The target is a RelE/StbE-family addiction module toxin from Pseudomonadota, a toxin of the kind that bacteria pair with a matching antitoxin. The binder is an antibody Fv, one heavy-chain and one light-chain variable domain. Every structure and every outcome here is computed; nothing has been measured in a lab. Residues are numbered sequentially along each chain as shown, not by an antibody numbering scheme.

Target sequence: MGMRIIAFSTLRDYADKHPAAKVALIRWHTVMKAGTFASMSEVQSAFPKAKVLNADRVRFPISGGNYRLIAAFDFEKQIVFVKFLGAHAEYDAVDALTVSQY

Starting design, heavy chain then light chain: VH: EVQLVESGGGVVQPGRSLRLSCAASGFTSNDLEMHWVRQAPGKGPEWVAVIDYDGSYKHSADSVKGRFTISRDNSFNTLYLQMNSLGPEDTAVYYCARPEVLDDSDDWLYFLKFWGQGTLVTVSS VL: QSVLTQPPSVSGAPGQRVTISCTGSSSNIRGFPLVHWYQQLPGRAPKLLIFDNNKRRSGVPDRFSGSKSGTSASLAITGLQTEDEAYYYCQSLSTDDDGEVFGGGTKVTVL

A model of the two together, with the target as the first chain:
Amino acid sequence: MGMRIIAFSTLRDYADKHPAAKVALIRWHTVMKAGTFASMSEVQSAFPKAKVLNADRVRFPISGGNYRLIAAFDFEKQIVFVKFLGAHAEYDAVDALTVSQY
Amino acid sequence: EVQLVESGGGVVQPGRSLRLSCAASGFTSNDLEMHWVRQAPGKGPEWVAVIDYDGSYKHSADSVKGRFTISRDNSFNTLYLQMNSLGPEDTAVYYCARPEVLDDSDDWLYFLKFWGQGTLVTVSS
Amino acid sequence: QSVLTQPPSVSGAPGQRVTISCTGSSSNIRGFPLVHWYQQLPGRAPKLLIFDNNKRRSGVPDRFSGSKSGTSASLAITGLQTEDEAYYYCQSLSTDDDGEVFGGGTKVTVL
Repeated sequence: MGMRIIAFSTLRDYADKHPAAKVALIRWHTVMKAGTFASMSEVQSAFPKAKVLNADRVRFPISGGNYRLIAAFDFEKQIVFVKFLGAHAEYDAVDALTVSQY
Repeated sequence: EVQLVESGGGVVQPGRSLRLSCAASGFTSNDLEMHWVRQAPGKGPEWVAVIDYDGSYKHSADSVKGRFTISRDNSFNTLYLQMNSLGPEDTAVYYCARPEVLDDSDDWLYFLKFWGQGTLVTVSS
Repeated sequence: QSVLTQPPSVSGAPGQRVTISCTGSSSNIRGFPLVHWYQQLPGRAPKLLIFDNNKRRSGVPDRFSGSKSGTSASLAITGLQTEDEAYYYCQSLSTDDDGEVFGGGTKVTVL
């Protein structure tokens, strides 16, 4: 069993409005839903270009970094929460450690 | 009704360049990306490159990085592969391919559904 | 570099079962989460047969089935028929370089 993503509709709605992000979001979703990650080390191994922000948050480059996805992980429950998804410029305007748009 | 037709293949000498084309028809403008995949004689397919719907994102396999460039012209629904510094290892049938994304209520299904017939590139002295 | 490994060939008599394996080159969590299978007849482009490990494309007979356990996937053909003689390839997404990865292919020979 893979990670439970909160929420797939967030990814789908964003991809529908931003076609340039769609394939990268599909790839992120595919790896997350099929993967079982016990630690940040395992997440970083699966996504070498991602940046661990703190104990539970990771920033992922999407579409070559044109977009950013911030997710928070609950490794015990195997849940990943999408906290932010936006263009690079929108990311620069938020506090990555506290943002919770979703 | 959906069609992908590759052209531009042929026999070339090592070190030379070649440009492949892929004409797409029967698609709407909502298809987002296209791929080149090659298959050397007697081998499995090898993914070569992808370009997104507007060309803003491109990515190539390490085996061709720096030598091959994927591009597209959406005015003519055409995909290109510019191949430079060709060597014998580049001999293959080159396919253009396009994914299908099936969207259901809580999942995406992504796979390369549409393939052209291929165009043969032979690099030989 | 991510690699999917398949046996180069398998064979069986008509009516028998054959199985084709597809194994990732790494045992870590970068494995291949979803595997697709393609059939390629001589002189033709590959055609999708099985997607998402075990889902058959419309029109594919139910004697074709796919499965996955850990970093290994399998395509099974039961009730083998002469028209099943072809090359079969597995494919998945690469998490290392955002590309696609194909196996080297397995020739199925019907005896």

The starting design is modelled on a surface built mostly from target helices, with nearby loops at the edge. The centre is greasy (F8, L11, A15, L25, I26, V31, A34) and is ringed by basic residues (R12, R27, K33). Heavy-chain W108, in CDR-H3, fills the middle, touching F8, L11, R12, A15, L25, I26 and H29. Beside it, heavy-chain V101 and Y110 both rest on I26, and heavy-chain D107 forms a salt bridge with K33. Heavy-chain E33 lies against V23, Y53 against P19 and A20, and Y57 against S63 and G64. The light chain covers the other side: P33 and L34 in CDR-L1 meet V31, A34 and T30, while L93, D98, G99 and E100 in CDR-L3 gather around R27, with E100 supplying a salt bridge.

The first step makes two mutations, heavy-chain Y110→R and light-chain R30→K. Y110 sits on I26, and R30, in CDR-L1, only grazes A46. The pair ranks worse, so the starting design remains the current lead. The variant's pose is too uncertain to read new contacts. A likely reason is that a charged arginine suits greasy I26 less well than an aromatic ring does, though the two mutations are not separated.

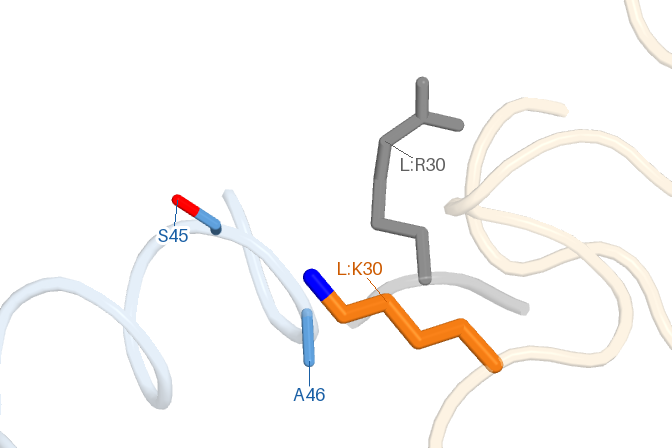
Light-chain R30→K, laid onto the earlier design's pose, with the old side chain in gray, the new one in orange and target residues S45 and A46 in blue. Dashes in these pictures mark polar contacts in a single prediction; the text follows the consensus of the predictions, so the two can differ.

The next step changes three CDR-H3 residues: heavy-chain D104→T, D106→R and L109→I. D104 and L109 have no steady target contact, and D106 only brushes F8 and H29. This triple is more likely to bind, by the model, and becomes the current lead. The new side chains themselves make only light contacts: T104 near F8 and R12, R106 near F8, I109 near K33. Elsewhere, heavy-chain D31 gains a salt bridge with K22 and D103 gains one with R12, while light-chain L93 loses its contact with R27. The new salt bridges may explain the gain, but no single mutation can be credited.

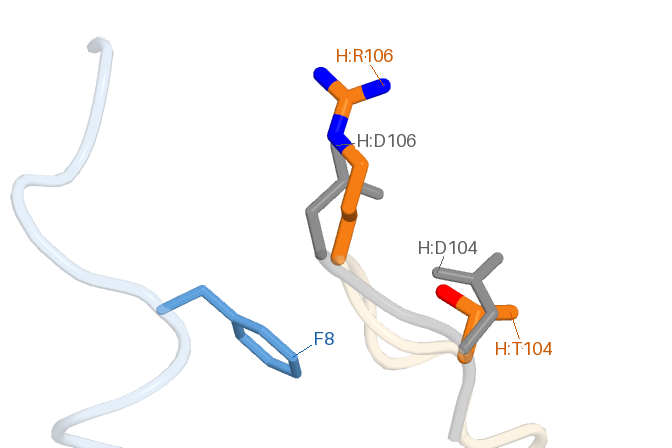
Heavy-chain D106→R and D104→T, shown near target residue F8.

Now heavy-chain W108→G comes together with light-chain D98→N. W108 holds its broad greasy contact and also a backbone hydrogen bond to K33; D98 makes a backbone hydrogen bond to R27. Predicted affinity decreases sharply, and the current lead stays. No reliable pose shows what replaces the old contacts. Glycine has no side chain to fill the space of a tryptophan, which probably accounts for much of the loss, although D98→N may contribute.

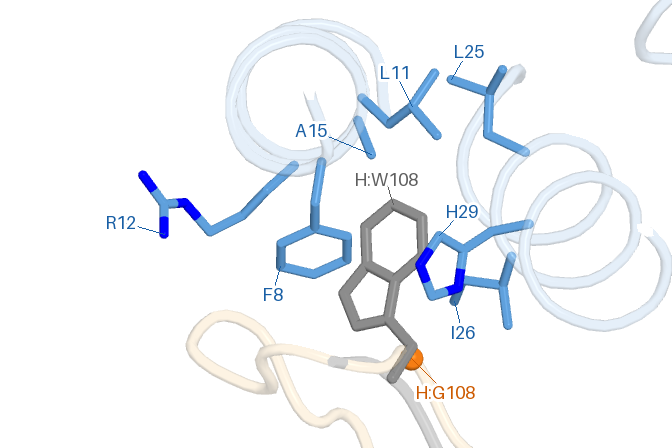
Heavy-chain W108→G, with target residues F8, L11, R12, A15, L25, I26 and H29.

The same tryptophan changes again, as heavy-chain W108→D, alongside light-chain E100→Q. The lead's W108 contacts are as before, and E100 has its salt bridge with R27. The model expects much weaker binding, and the lead is kept. The pose is again unclear. A small, charged aspartate is a poor match for a greasy pocket, and neutral glutamine cannot keep a salt bridge with R27; either could be part of the cause.

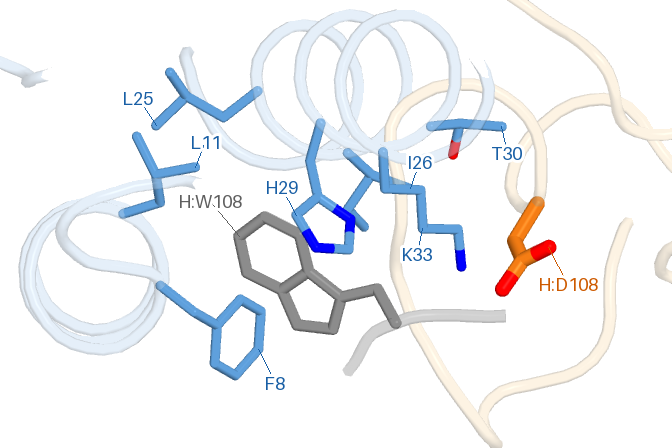
Heavy-chain W108→D, laid onto the earlier design's pose, with target residues F8, L11, L25, I26, H29, T30 and K33.

Two heavy-chain tyrosines then become glutamates, Y57→E in CDR-H2 and Y110→E in CDR-H3. In the current lead Y57 has no steady contact, whereas Y110 still rests on I26. The pair is predicted to be strongly damaging and is dropped. With no dependable pose, the contacts are silent, but a negative charge facing isoleucine is a plausible reason.

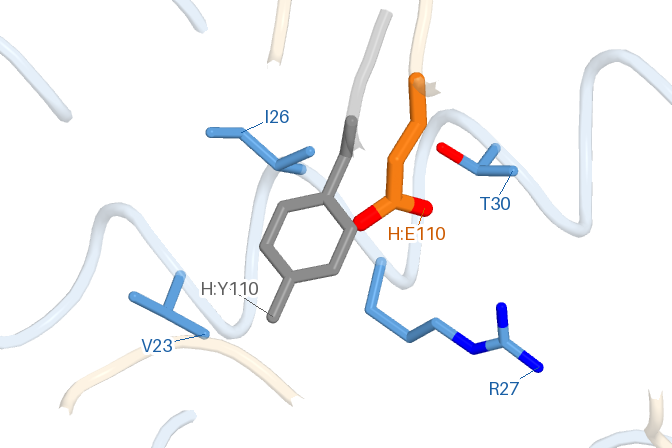
Heavy-chain Y110→E, with target residues V23, I26, R27 and T30.

Attention moves to CDR-L1, with light-chain F32→Q and L34→S. F32 has no steady target contact, and L34 lies against A34 of the target. This version is predicted to bind far more tightly and becomes the current lead. Q32 now lightly touches A34, and S34 lightly touches T30. Light-chain L93 regains R27, while heavy-chain Y53 loses A20. These modest shifts do not really explain so large a gain, and the two mutations cannot be told apart here.

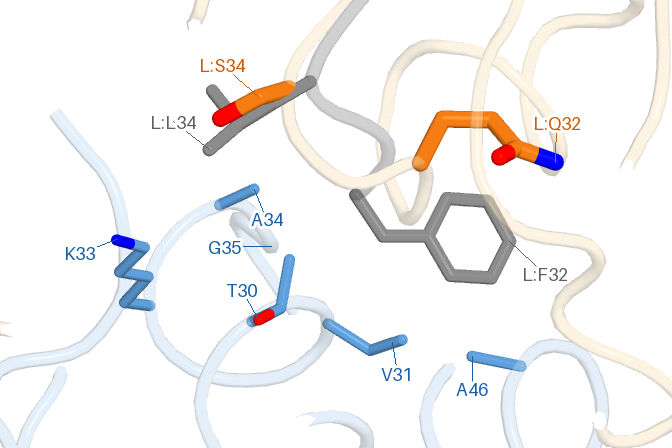
Light-chain L34→S and F32→Q, with target residues T30, V31, K33, A34, G35 and A46.

Another light-chain pair follows: P33→R in CDR-L1 and D97→T in CDR-L3. P33 sits against V31, and D97 has no steady contact. The result ranks far worse, leaving the lead unchanged. The new pose cannot be trusted in detail. A long, charged arginine in place of a compact proline beside valine probably hurts, and losing an acidic residue may matter too.

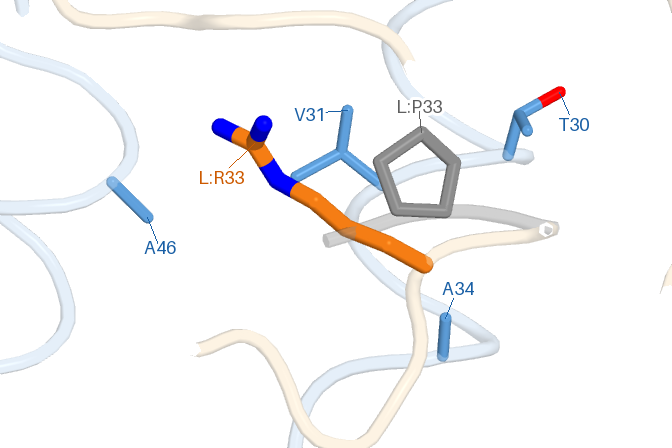
Light-chain P33→R, laid onto the earlier design's pose, with target residues T30, V31, A34 and A46.

Three heavy-chain mutations come next: L32→I in CDR-H1, and D107→I and Y110→N in CDR-H3. L32 has no steady target contact, D107 is salt-bridged to K33, and Y110 rests on I26. The model puts this variant far behind the lead, which stays in place. New contacts cannot be read with confidence. Isoleucine cannot pair with a lysine's charge, and asparagine offers I26 less greasy surface than tyrosine, so either change could carry the damage.

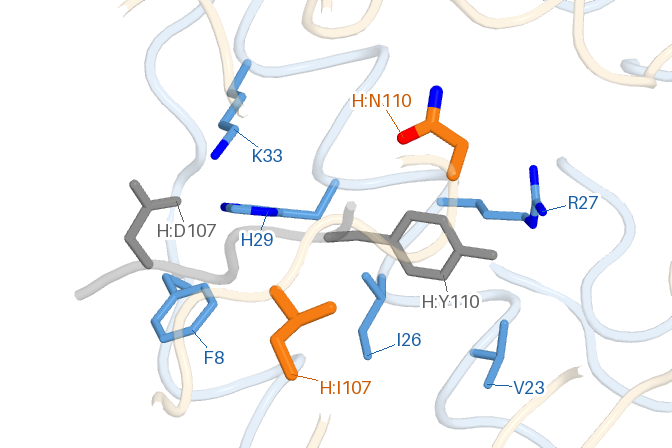
Heavy-chain D107→I and Y110→N, laid onto the earlier design's pose, with target residues F8, V23, I26, R27, H29 and K33.

A gentler change at the same site pairs heavy-chain V101→I with D107→Q. V101 touches I26, and D107 again holds K33 by a salt bridge. Binding is predicted to be weaker, and the lead does not change. This time the pose is clear: I101 keeps I26, and Q107 makes a hydrogen bond to K33. Swapping a charged pairing for a neutral one is the likeliest cost, though V101→I is not ruled out.

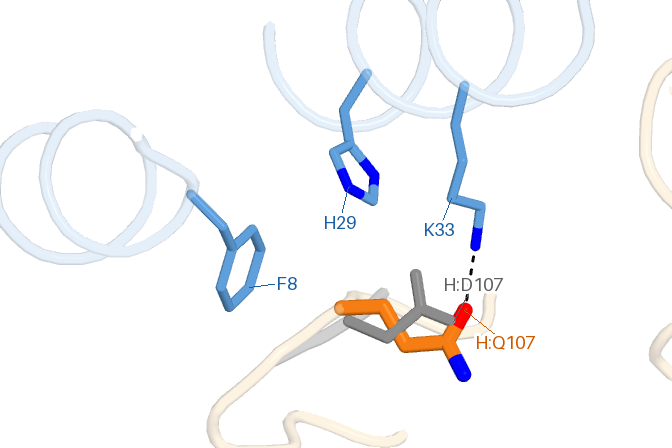
Heavy-chain D107→Q, with target residues F8, H29 and K33.

The next trio, all in CDR-H3, is heavy-chain D103→Q, T104→E and W108→L. D103 touches R12 and forms a salt bridge with it, though it also lies near the like-charged D16; T104 makes a backbone hydrogen bond to R12; W108 fills the greasy centre. The trio is much less likely to bind, by the model, and is not carried forward. Its pose is unresolved. Leucine is greasy but smaller than tryptophan, and glutamine lacks the charge to pair with R12, so the loss may have more than one source.

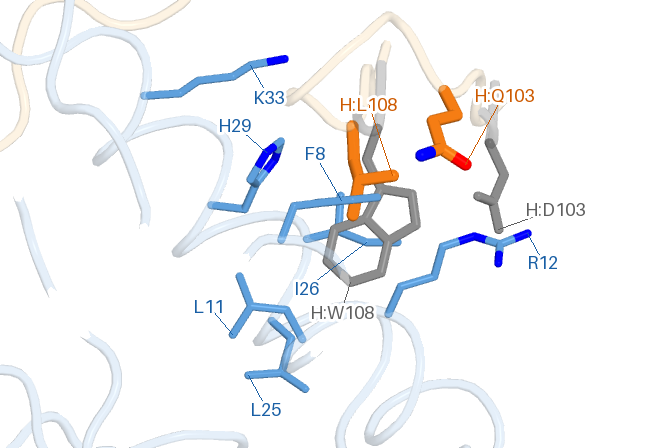
Heavy-chain W108→L and D103→Q, laid onto the earlier design's pose, with target residues F8, L11, R12, L25, I26, H29 and K33.

Two positions changed earlier now return to their starting residues: heavy-chain T104→D and light-chain Q32→F. T104 has its backbone hydrogen bond to R12, and Q32 only skims A34. Predicted affinity increases, and this version becomes the current lead. D104 has no steady target contact, and F32 still only skims A34. The listed contacts do not explain the improvement, and the credit cannot be divided.

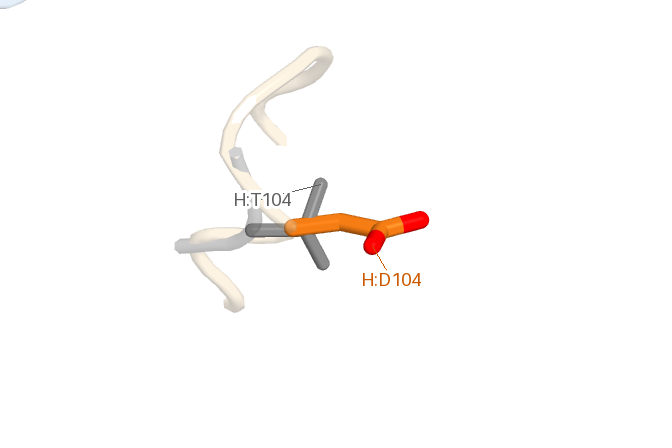
Heavy-chain T104→D, a position with no target residue close enough to be drawn.

Next come heavy-chain Y53→L and light-chain R30→Y. Y53 covers P19 and A20. R30 is now busy at the edge of the site, with a side-chain hydrogen bond to the backbone of T36 and a salt bridge with E42. The variant ranks about level with the lead, so the lead is retained. L53 keeps P19 but not A20. Y30 gives up the salt bridge, yet its backbone hydrogen-bonds to T36 and it touches F37, E42 and S45. These replacement contacts probably make up for what is lost.

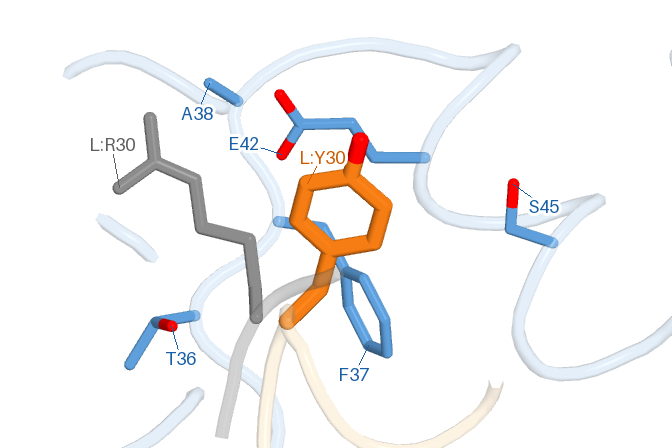
Light-chain R30→Y, with target residues T36, F37, A38, E42 and S45.

Heavy-chain Y110→R is then combined with light-chain R30→F and D52→Y. Y110 still sits on I26, R30 still bonds with T36 and E42, and D52, in CDR-L2, has no steady contact. The combination is predicted to be severely damaging, and the lead stands. No firm pose is available. A charge placed against I26 and the loss of the E42 salt bridge are both reasonable suspects.

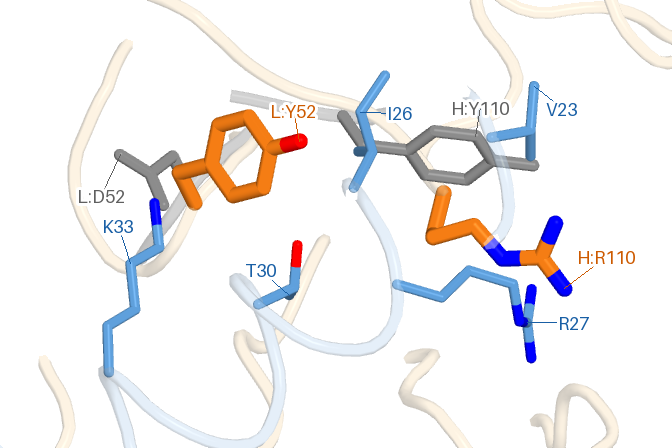
Heavy-chain Y110→R and light-chain D52→Y, laid onto the earlier design's pose, with target residues V23, I26, R27, T30 and K33.

Three smaller changes are then made at once: heavy-chain E33→A and Y57→F, and light-chain L93→I. E33 lies against V23, Y57 against G64, and L93 against R27 and T30. The set ranks worse and is set aside. A33 hardly reaches V23, while F57 touches S63 and G64, and I93 adds V31 to its old partners. Light-chain S94 also gains a backbone hydrogen bond to R27. The clearest loss is at E33, where alanine is simply shorter, but this remains a guess.

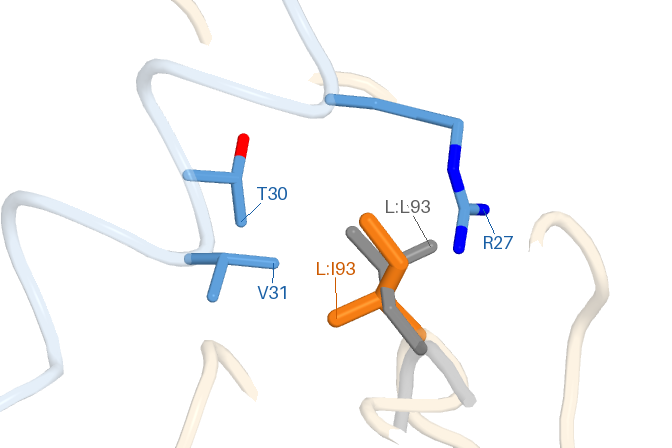
Light-chain L93→I, with target residues R27, T30 and V31.

The following step joins heavy-chain Y53→D with light-chain G31→Y. Y53 covers P19 and A20; G31 only grazes A34 and T36. The model predicts far weaker binding, so the lead holds. D53 has no steady contact, while Y31 reaches F37 and A46. A short, charged aspartate is poorly suited to proline and alanine, and the tyrosine's new contacts evidently do not compensate, though its bulk could also do harm.

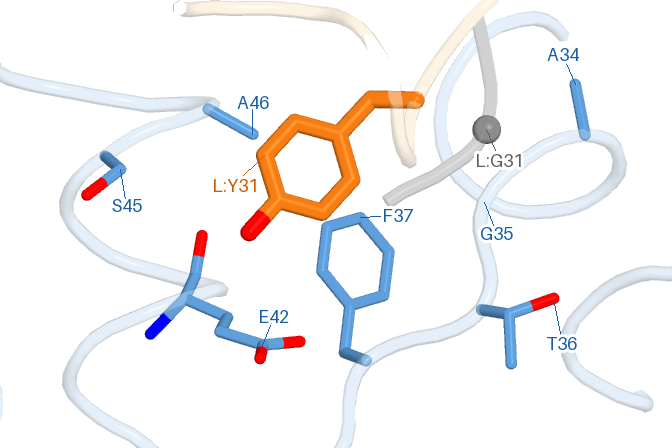
Light-chain G31→Y, with target residues A34, G35, T36, F37, E42, S45 and A46.

One more set combines heavy-chain S105→F with light-chain S34→G and L93→I. S105 lightly touches F8 and R12, S34 lightly touches T30, K33 and A34, and L93 sits on R27 and T30. The outcome is neutral: the variant is predicted to be tolerated but no better, and the lead remains. F105 lies against R12, G34 has no steady contact, and I93 again adds V31. Small gains and losses may roughly cancel.

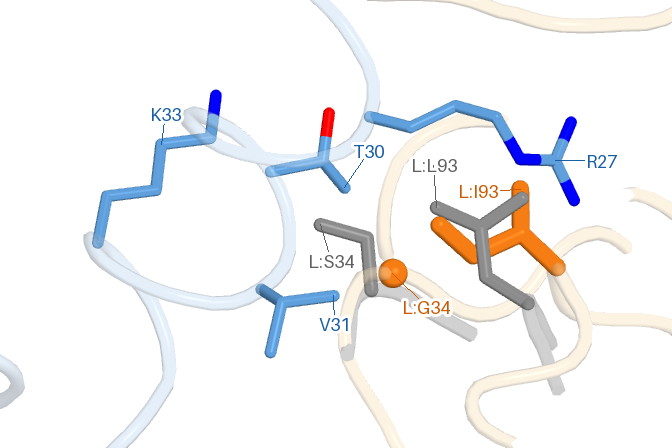
Light-chain L93→I and S34→G, with target residues R27, T30, V31 and K33.

The overall best is therefore the design that restored heavy-chain D104 and light-chain F32, predicted to bind far more tightly than the start. It differs from the start by heavy-chain D106→R and L109→I and light-chain L34→S.

Best design, heavy chain then light chain: VH: EVQLVESGGGVVQPGRSLRLSCAASGFTSNDLEMHWVRQAPGKGPEWVAVIDYDGSYKHSADSVKGRFTISRDNSFNTLYLQMNSLGPEDTAVYYCARPEVLDDSRDWIYFLKFWGQGTLVTVSS VL: QSVLTQPPSVSGAPGQRVTISCTGSSSNIRGFPSVHWYQQLPGRAPKLLIFDNNKRRSGVPDRFSGSKSGTSASLAITGLQTEDEAYYYCQSLSTDDDGEVFGGGTKVTVL

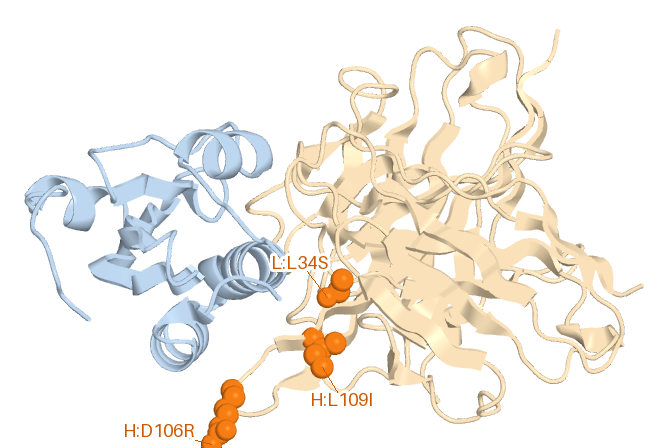
The whole final complex, with the target in pale blue, the binder in pale orange and the side chains that differ from the start as orange spheres.

What this target wants, as far as the predictions favor anything, is a large aromatic side chain at heavy-chain 108, set in the greasy pocket around F8, L11, L25 and I26. Glycine, aspartate and leucine all rank far worse there, though always with other mutations. Heavy-chain 110 favors tyrosine against I26; arginine, glutamate and asparagine all appear in losing combinations. Around the pocket, the predictions favor acidic residues facing basic ones: heavy-chain D107 for K33, D103 for R12 and light-chain E100 for R27. Neutral replacements lose at each, again in company. Heavy-chain 53 seems to want a greasy or aromatic side chain for P19, since leucine is tolerated and aspartate appears in a poor variant. Compact P33 on the light chain looks worth keeping beside V31. There is more freedom at light-chain 30, where tyrosine can stand in for arginine, and at light-chain 93, where isoleucine is tolerated in one set but sits in a weaker one. Light-chain 34 favors a small residue, with serine in the best design and glycine tolerated. The main things to avoid are charge against the greasy centre and the loss of acids that face R12, R27 and K33.